The target is HypA, a bacterial maturation factor that helps supply nickel to hydrogenases. Its site is a largely helical surface, with nonpolar side chains bordered by polar and charged ones.

Target sequence: MHEMAIVDSLFQIIDAKVKEHQIKKILKVKLKVGEMTVVEPMTLTACFKVYAQNTVAEGAELVIERVPLMGKCRECNHVFGISNFNFQCPQCENRAVDIVAGRELYIENLEVEM

Starting binder, an 83-residue minibinder: NKKLLERRKLGMKILKIISEALGVEELERDYKQYKKEGKSDDEIANLLQEKAYIVAKENGLPEENYSSIDDYIKHFVEYFKSQ

From helix 1 of the binder, L4, R8, M12 and L15 meet a patch that includes target F11, C47, V50 and Y51. From helix 4, Y72, H75, F76 and Y79 lie along target M42, A46 and K49. All structures and binding changes described here are computed predictions, not laboratory observations. Each mutant is built from and compared with the working design, the best so far, which at first is the starting binder.

Does R8Q/M12G make this a better binder? No, a worse one is predicted. Binder R8 rests against target F11 and Y51, forms a salt bridge with D15 and hydrogen-bonds to the Y51 backbone. Binder M12 contacts target M4, C47, V50 and Y51. The mutant cannot be placed reliably, but glutamine lacks the charge and glycine has no side chain to pack, so either could contribute.

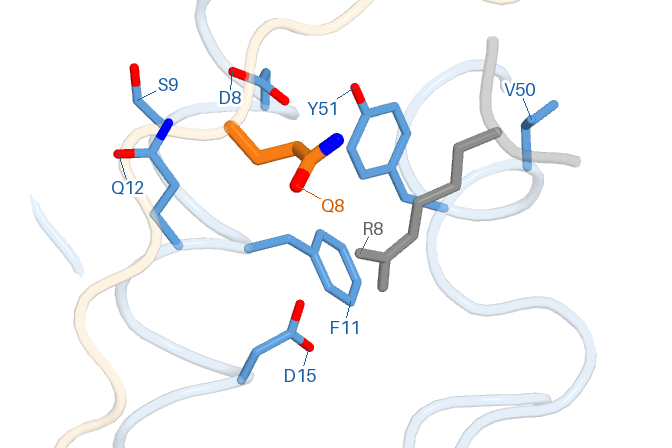
R8Q is overlaid on the earlier pose, with the old side chain gray, the new one orange and target residues, including F11, D15 and Y51, blue. Here and below, any dashes link polar atoms that lie close in one sampled model; a bond that most other predictions lack is treated as absent in the text.

Could R8Y/F76N give the target a stronger partner than the working design? No, a far weaker one, by prediction. Tyrosine cannot form the salt bridge to target D15, and asparagine puts a small polar group where binder F76 leans on target M42. The mutant's pose is uncertain, and this pair alone cannot separate the effects.

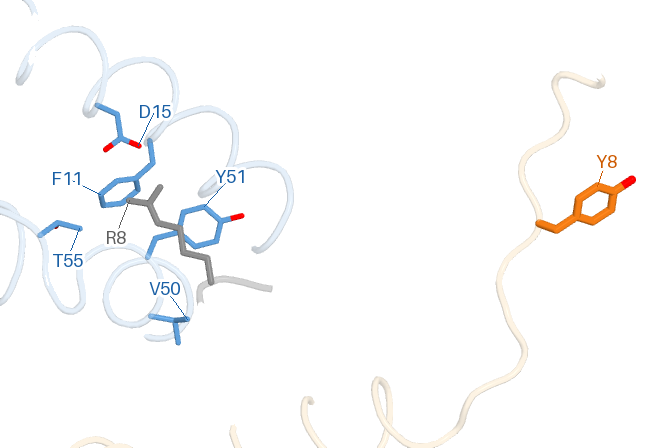
R8Y is laid onto the earlier pose beside target F11, D15 and Y51.

Does R7I/F80V make the binder–target association less stable? Yes, the modelled association becomes far less stable. Binder R7 only grazes target N54, and binder F80 only brushes target M42. With no dependable pose for the mutant, these marginal contacts do not explain so large a loss.

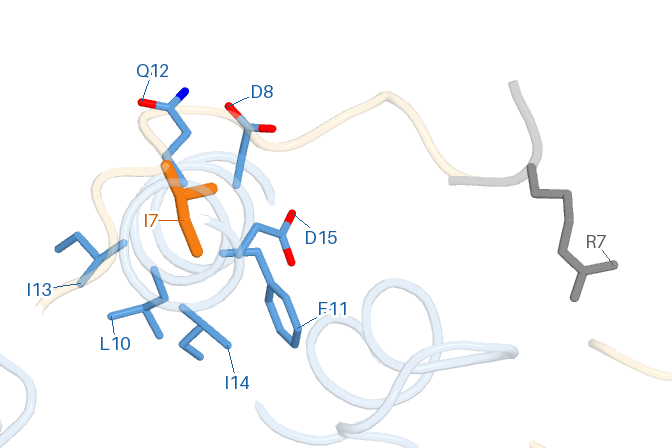
R7I is superimposed on the earlier pose, with target F11, Q12 and D15 drawn.

What does R8Y alone do to the interaction with the target? It is predicted to loosen it greatly, so this substitution is damaging even with binder F76 intact. No trustworthy pose emerges. A tyrosine ring might suit the aromatic target residues F11 and Y51, but it offers D15 no positive charge.

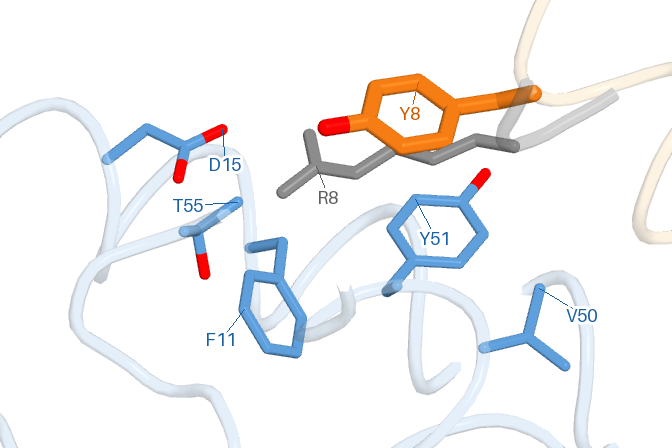
R8Y is shown on the earlier pose among target F11, D15, V50 and Y51.

Does R8V improve the binder? No, it is computed to be far worse, and its placement is unresolved. Valine is short, uncharged and a modest helix former. It probably cannot reach from binder helix 1 across target F11 and Y51 as arginine does, and it cannot pair with D15.

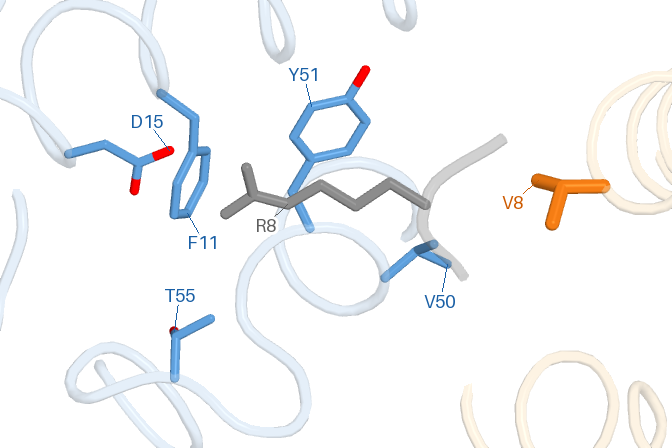
R8V is overlaid on the earlier pose near target F11, D15 and Y51.

Would L4S/R8D give HypA a stronger partner? No, the prediction is a much weaker one, with no settled pose. Serine shortens the binder side chain that touches target T55, while aspartate puts a negative charge where arginine pairs with target D15. Repulsion is a plausible cause, though the share of each substitution is unknown.

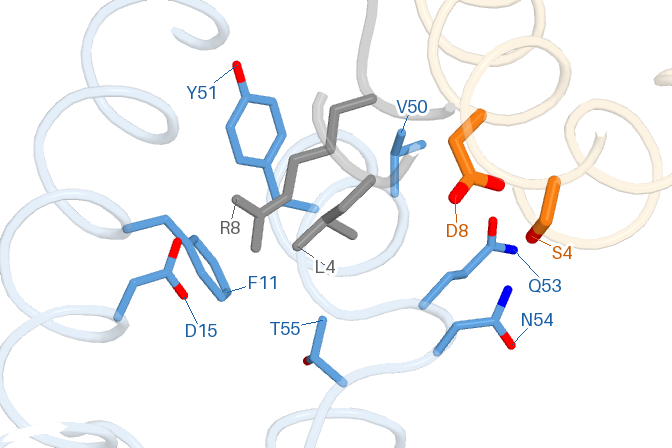
L4S and R8D are laid onto the earlier pose with target F11, D15, Y51 and T55.

Does R8W destabilize the association? Yes, the expected association is far less stable. No reliable arrangement is found for tryptophan, whose large ring system is rigid and neutral. Bulk alone seems unable to replace arginine's packing on target F11 and Y51 and its pairing with D15.

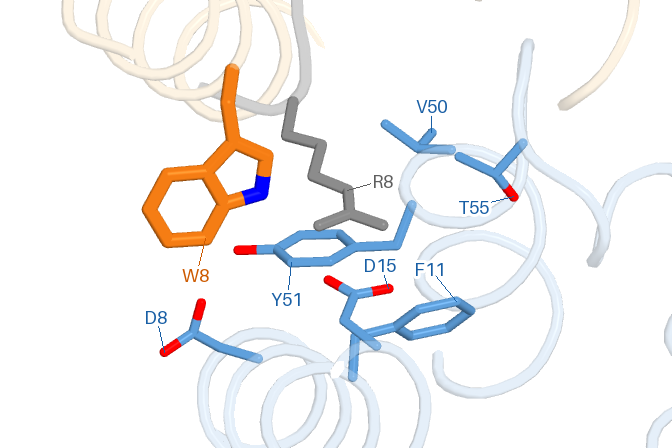
R8W is superimposed on the earlier pose beside target D8, F11, D15 and Y51.

How does R8K/Y72F affect the interaction? It loosens the modelled interaction sharply. Lysine keeps the positive charge at binder position 8, and phenylalanine keeps the ring of binder Y72, which sits against target A46, dropping only its hydroxyl. Both changes are conservative, yet the mutant has no clear pose to show which matters.

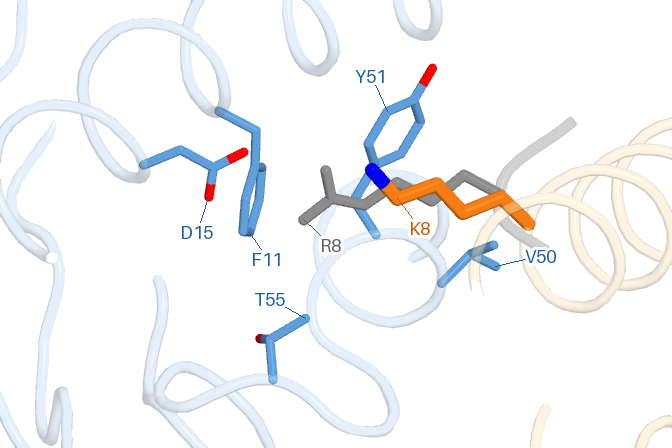
R8K is shown with target F11, D15 and Y51.

Does R8K by itself make a better binder? No, a far worse one is predicted, again without a dependable pose, so Y72F is not needed for a large loss. Charge alone appears insufficient. Arginine's longer reach and flat guanidinium group may let it engage target D15, F11 and the Y51 backbone together, as lysine cannot.

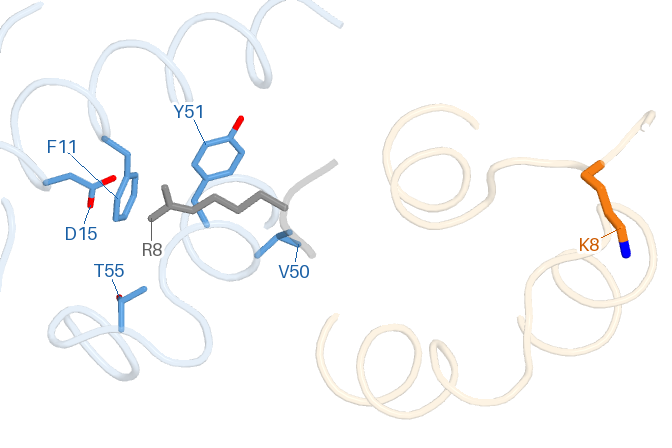
R8K is overlaid on the earlier pose near target F11, D15, V50 and Y51.

Could G11I/D71L offer the target a stronger partner? Yes, a far stronger one, as computed. Binder G11 and D71 scarcely reach target V50 and Q53, respectively. Now I11 on helix 1 fits against target V50 and Y51, and L71 on helix 4 against target V50 and Q53. The new nonpolar side chains probably bury V50 between them, although neither can be credited separately.

Nearby, binder M12 shifts from target C47 and V50 to A5 and D8, binder L15 picks up target M4, and binder L4 leaves target T55. Both substitutions enter the working design.

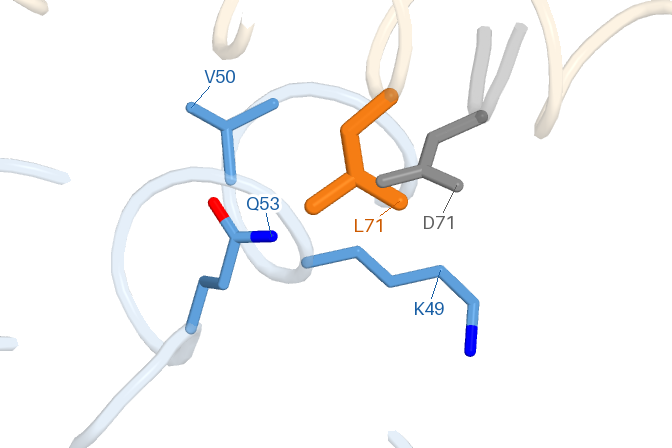
D71L is shown with target K49, V50 and Q53.

Does Y72R make the association less stable? Yes, far less stable in the prediction. In the new working design, binder Y72 lies against target M4 and A46. The mutant's position is uncertain, but trading an aromatic ring for a charged group probably suits these nonpolar neighbours poorly.

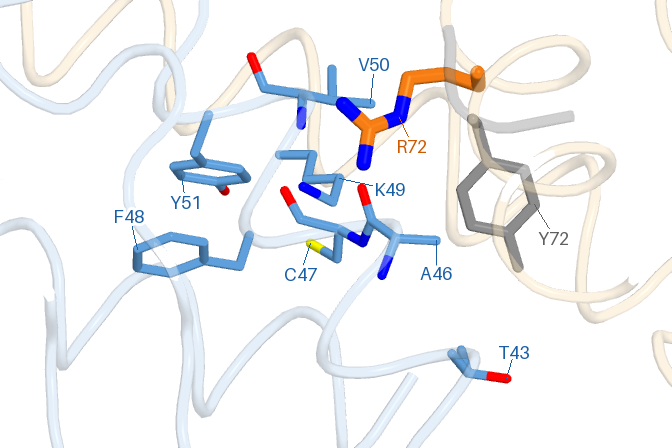
Y72R is laid onto the earlier pose beside target A46, C47 and V50.

What does R8Q/E20I do to the interaction? It is expected to loosen it greatly, and no convincing pose results. In the working design, binder R8 retains its earlier contacts and also hydrogen-bonds to target Y51 through its own backbone, whereas binder E20 hardly meets target M1. Losing arginine is the likelier cause, given the single mutants at position 8, but E20I is not tested alone.

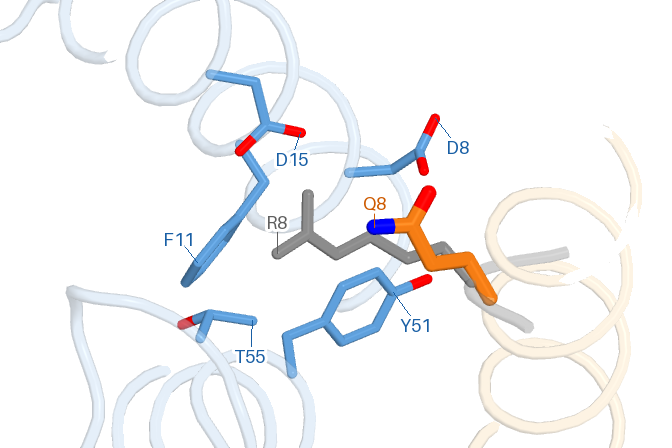
R8Q is shown among target D8, F11, D15 and Y51.

Is the binder better with R8F/K16G? No, it is modelled as far worse. Phenylalanine preserves the packing against target F11 and Y51, and the binder backbone still bonds to Y51, but the D15 salt bridge and the hydrogen bond to the Y51 backbone disappear. Glycine gives up most of binder K16's contact with target M4.

Elsewhere, binder R7 gains a hydrogen bond to the target Y51 backbone, and binder V24 loses target E40. The result suggests that packing at position 8 is not enough, though K16G may share the blame.

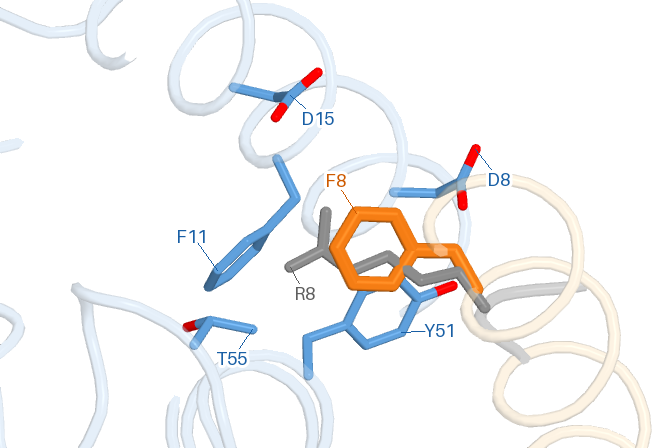
R8F is shown beside target F11, D15 and Y51.

Would L15R give the target a stronger partner than the working design? No, a much weaker one is predicted. Binder L15 nestles among target M4, C47 and V50. The mutant cannot be positioned with confidence, but this nonpolar patch probably offers nothing to offset the cost of burying a charge.

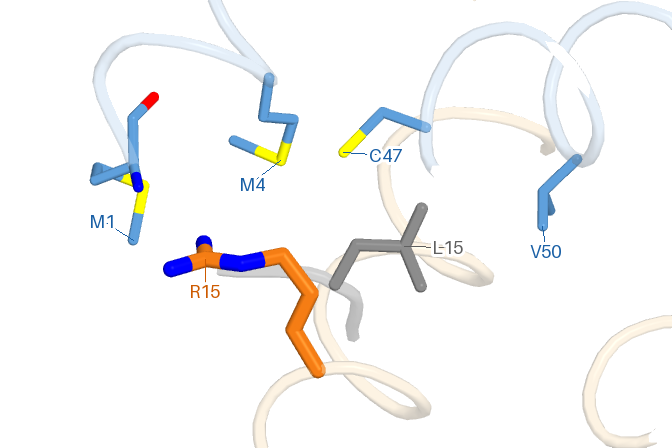
L15R is shown with target M1, M4, C47 and V50.

Does S68Y destabilize the association? No, the computed association becomes more stable. Binder S68 on helix 4 only skims target V50, while the larger tyrosine settles against it. The ring probably extends the cover that binder I11 and L71 give this valine. S68Y is carried forward in the working design.

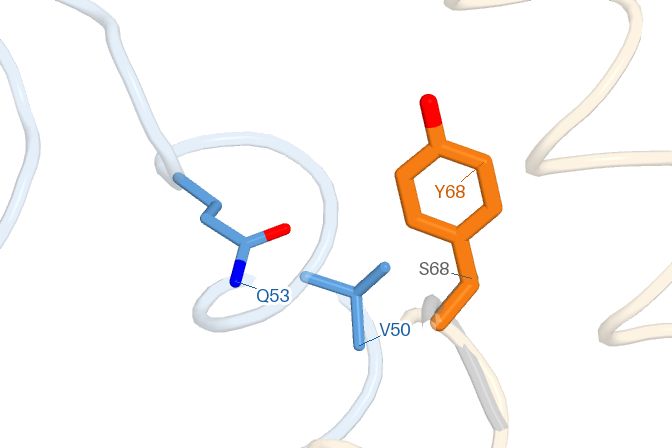
S68Y is shown next to target V50 and Q53.

What does R8K do to the interaction in this working design? It again loosens the predicted interaction greatly. Lysine keeps the salt bridge to target D15, the packing against Y51 and the bond from its own backbone to Y51. It loses target F11 and the hydrogen bond to the Y51 backbone, while binder M12 and Y72 lose target A5 and M4, respectively. This supports the inference that arginine's shape matters as well as its charge.

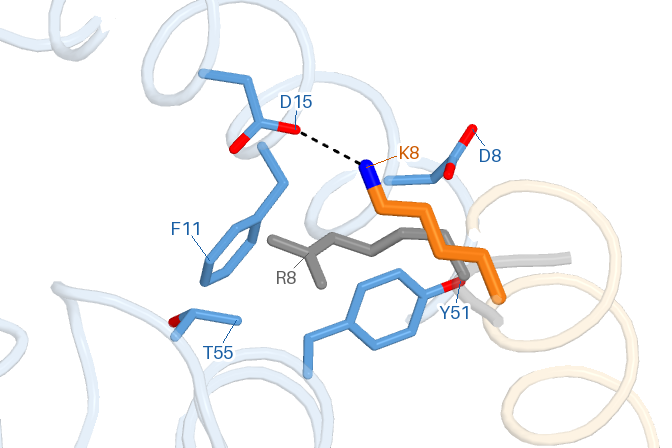
R8K is shown among target D8, F11, D15 and Y51.

Does Y79L make this a better binder? Yes, according to the prediction. On helix 4, binder Y79 contacts target M42, whereas leucine contacts both M42 and T45. Binder Q83 also reaches target M42, and binder E20 gains a hydrogen bond to the target M1 backbone. The smaller side chain may let this end of the helix fit more closely. Y79L joins the working design.

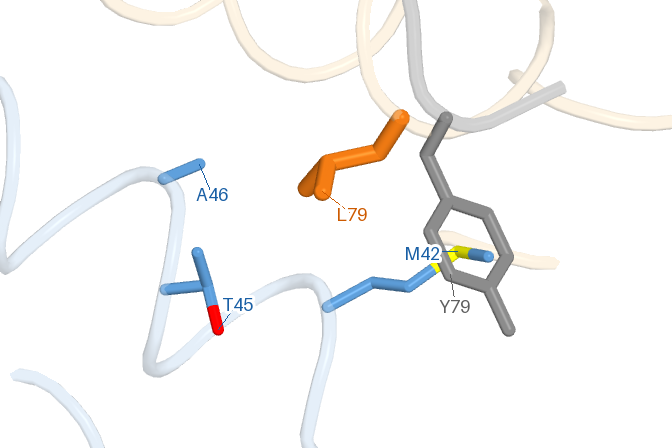
Y79L is shown with target M42, T45 and A46.

Could R7D give HypA a stronger partner? No, a roughly equivalent one is expected. Binder R7 hydrogen-bonds to the backbone of target Q53, while aspartate makes no lasting target contact. The bond from binder E20 to target M1 also goes, so both bonds seem dispensable here. The working design keeps R7.

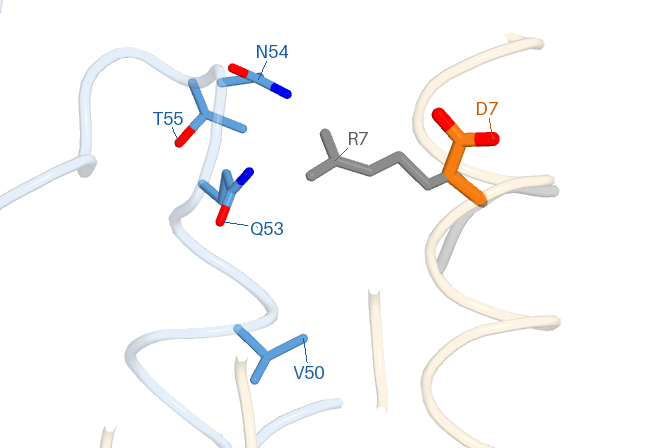
R7D is shown with target V50, Q53, N54 and T55.

The best design overall carries G11I/S68Y/D71L/Y79L. It is predicted to bind far better than the start, and its interface is modelled with confidence.

Final sequence: NKKLLERRKLIMKILKIISEALGVEELERDYKQYKKEGKSDDEIANLLQEKAYIVAKENGLPEENYSYIDLYIKHFVELFKSQ

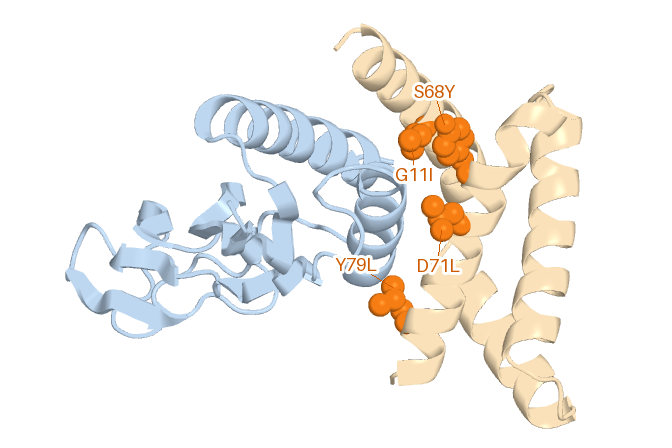
The whole final complex shows the target in pale blue, the binder in pale orange and the side chains that differ from the start as orange spheres.

The predictions favor arginine at binder position 8, where it combines packing against target F11 and Y51 with a salt bridge to D15 and a hydrogen bond to the Y51 backbone. They also favor nonpolar cover around target V50, supplied by isoleucine at binder position 11 and leucine at 71, tested only together, plus leucine at 15 and tyrosine at 68. Binder M12 and Y72 extend this surface over target M4. Leucine is preferred to tyrosine at binder position 79, where it joins binder F76 and F80 around target M42.

The predictions argue against replacing binder R8, even with lysine or an aromatic residue, and against putting arginine at the nonpolar contacts of binder positions 15 and 72. Shrinking binder M12, K16, F76 or F80 calls for caution, although each of those changes appears only alongside another. Binder position 7 tolerates aspartate with little predicted effect. Overall, the modelled target prefers a well-fitted arginine beside a broad, closely packed hydrophobic face.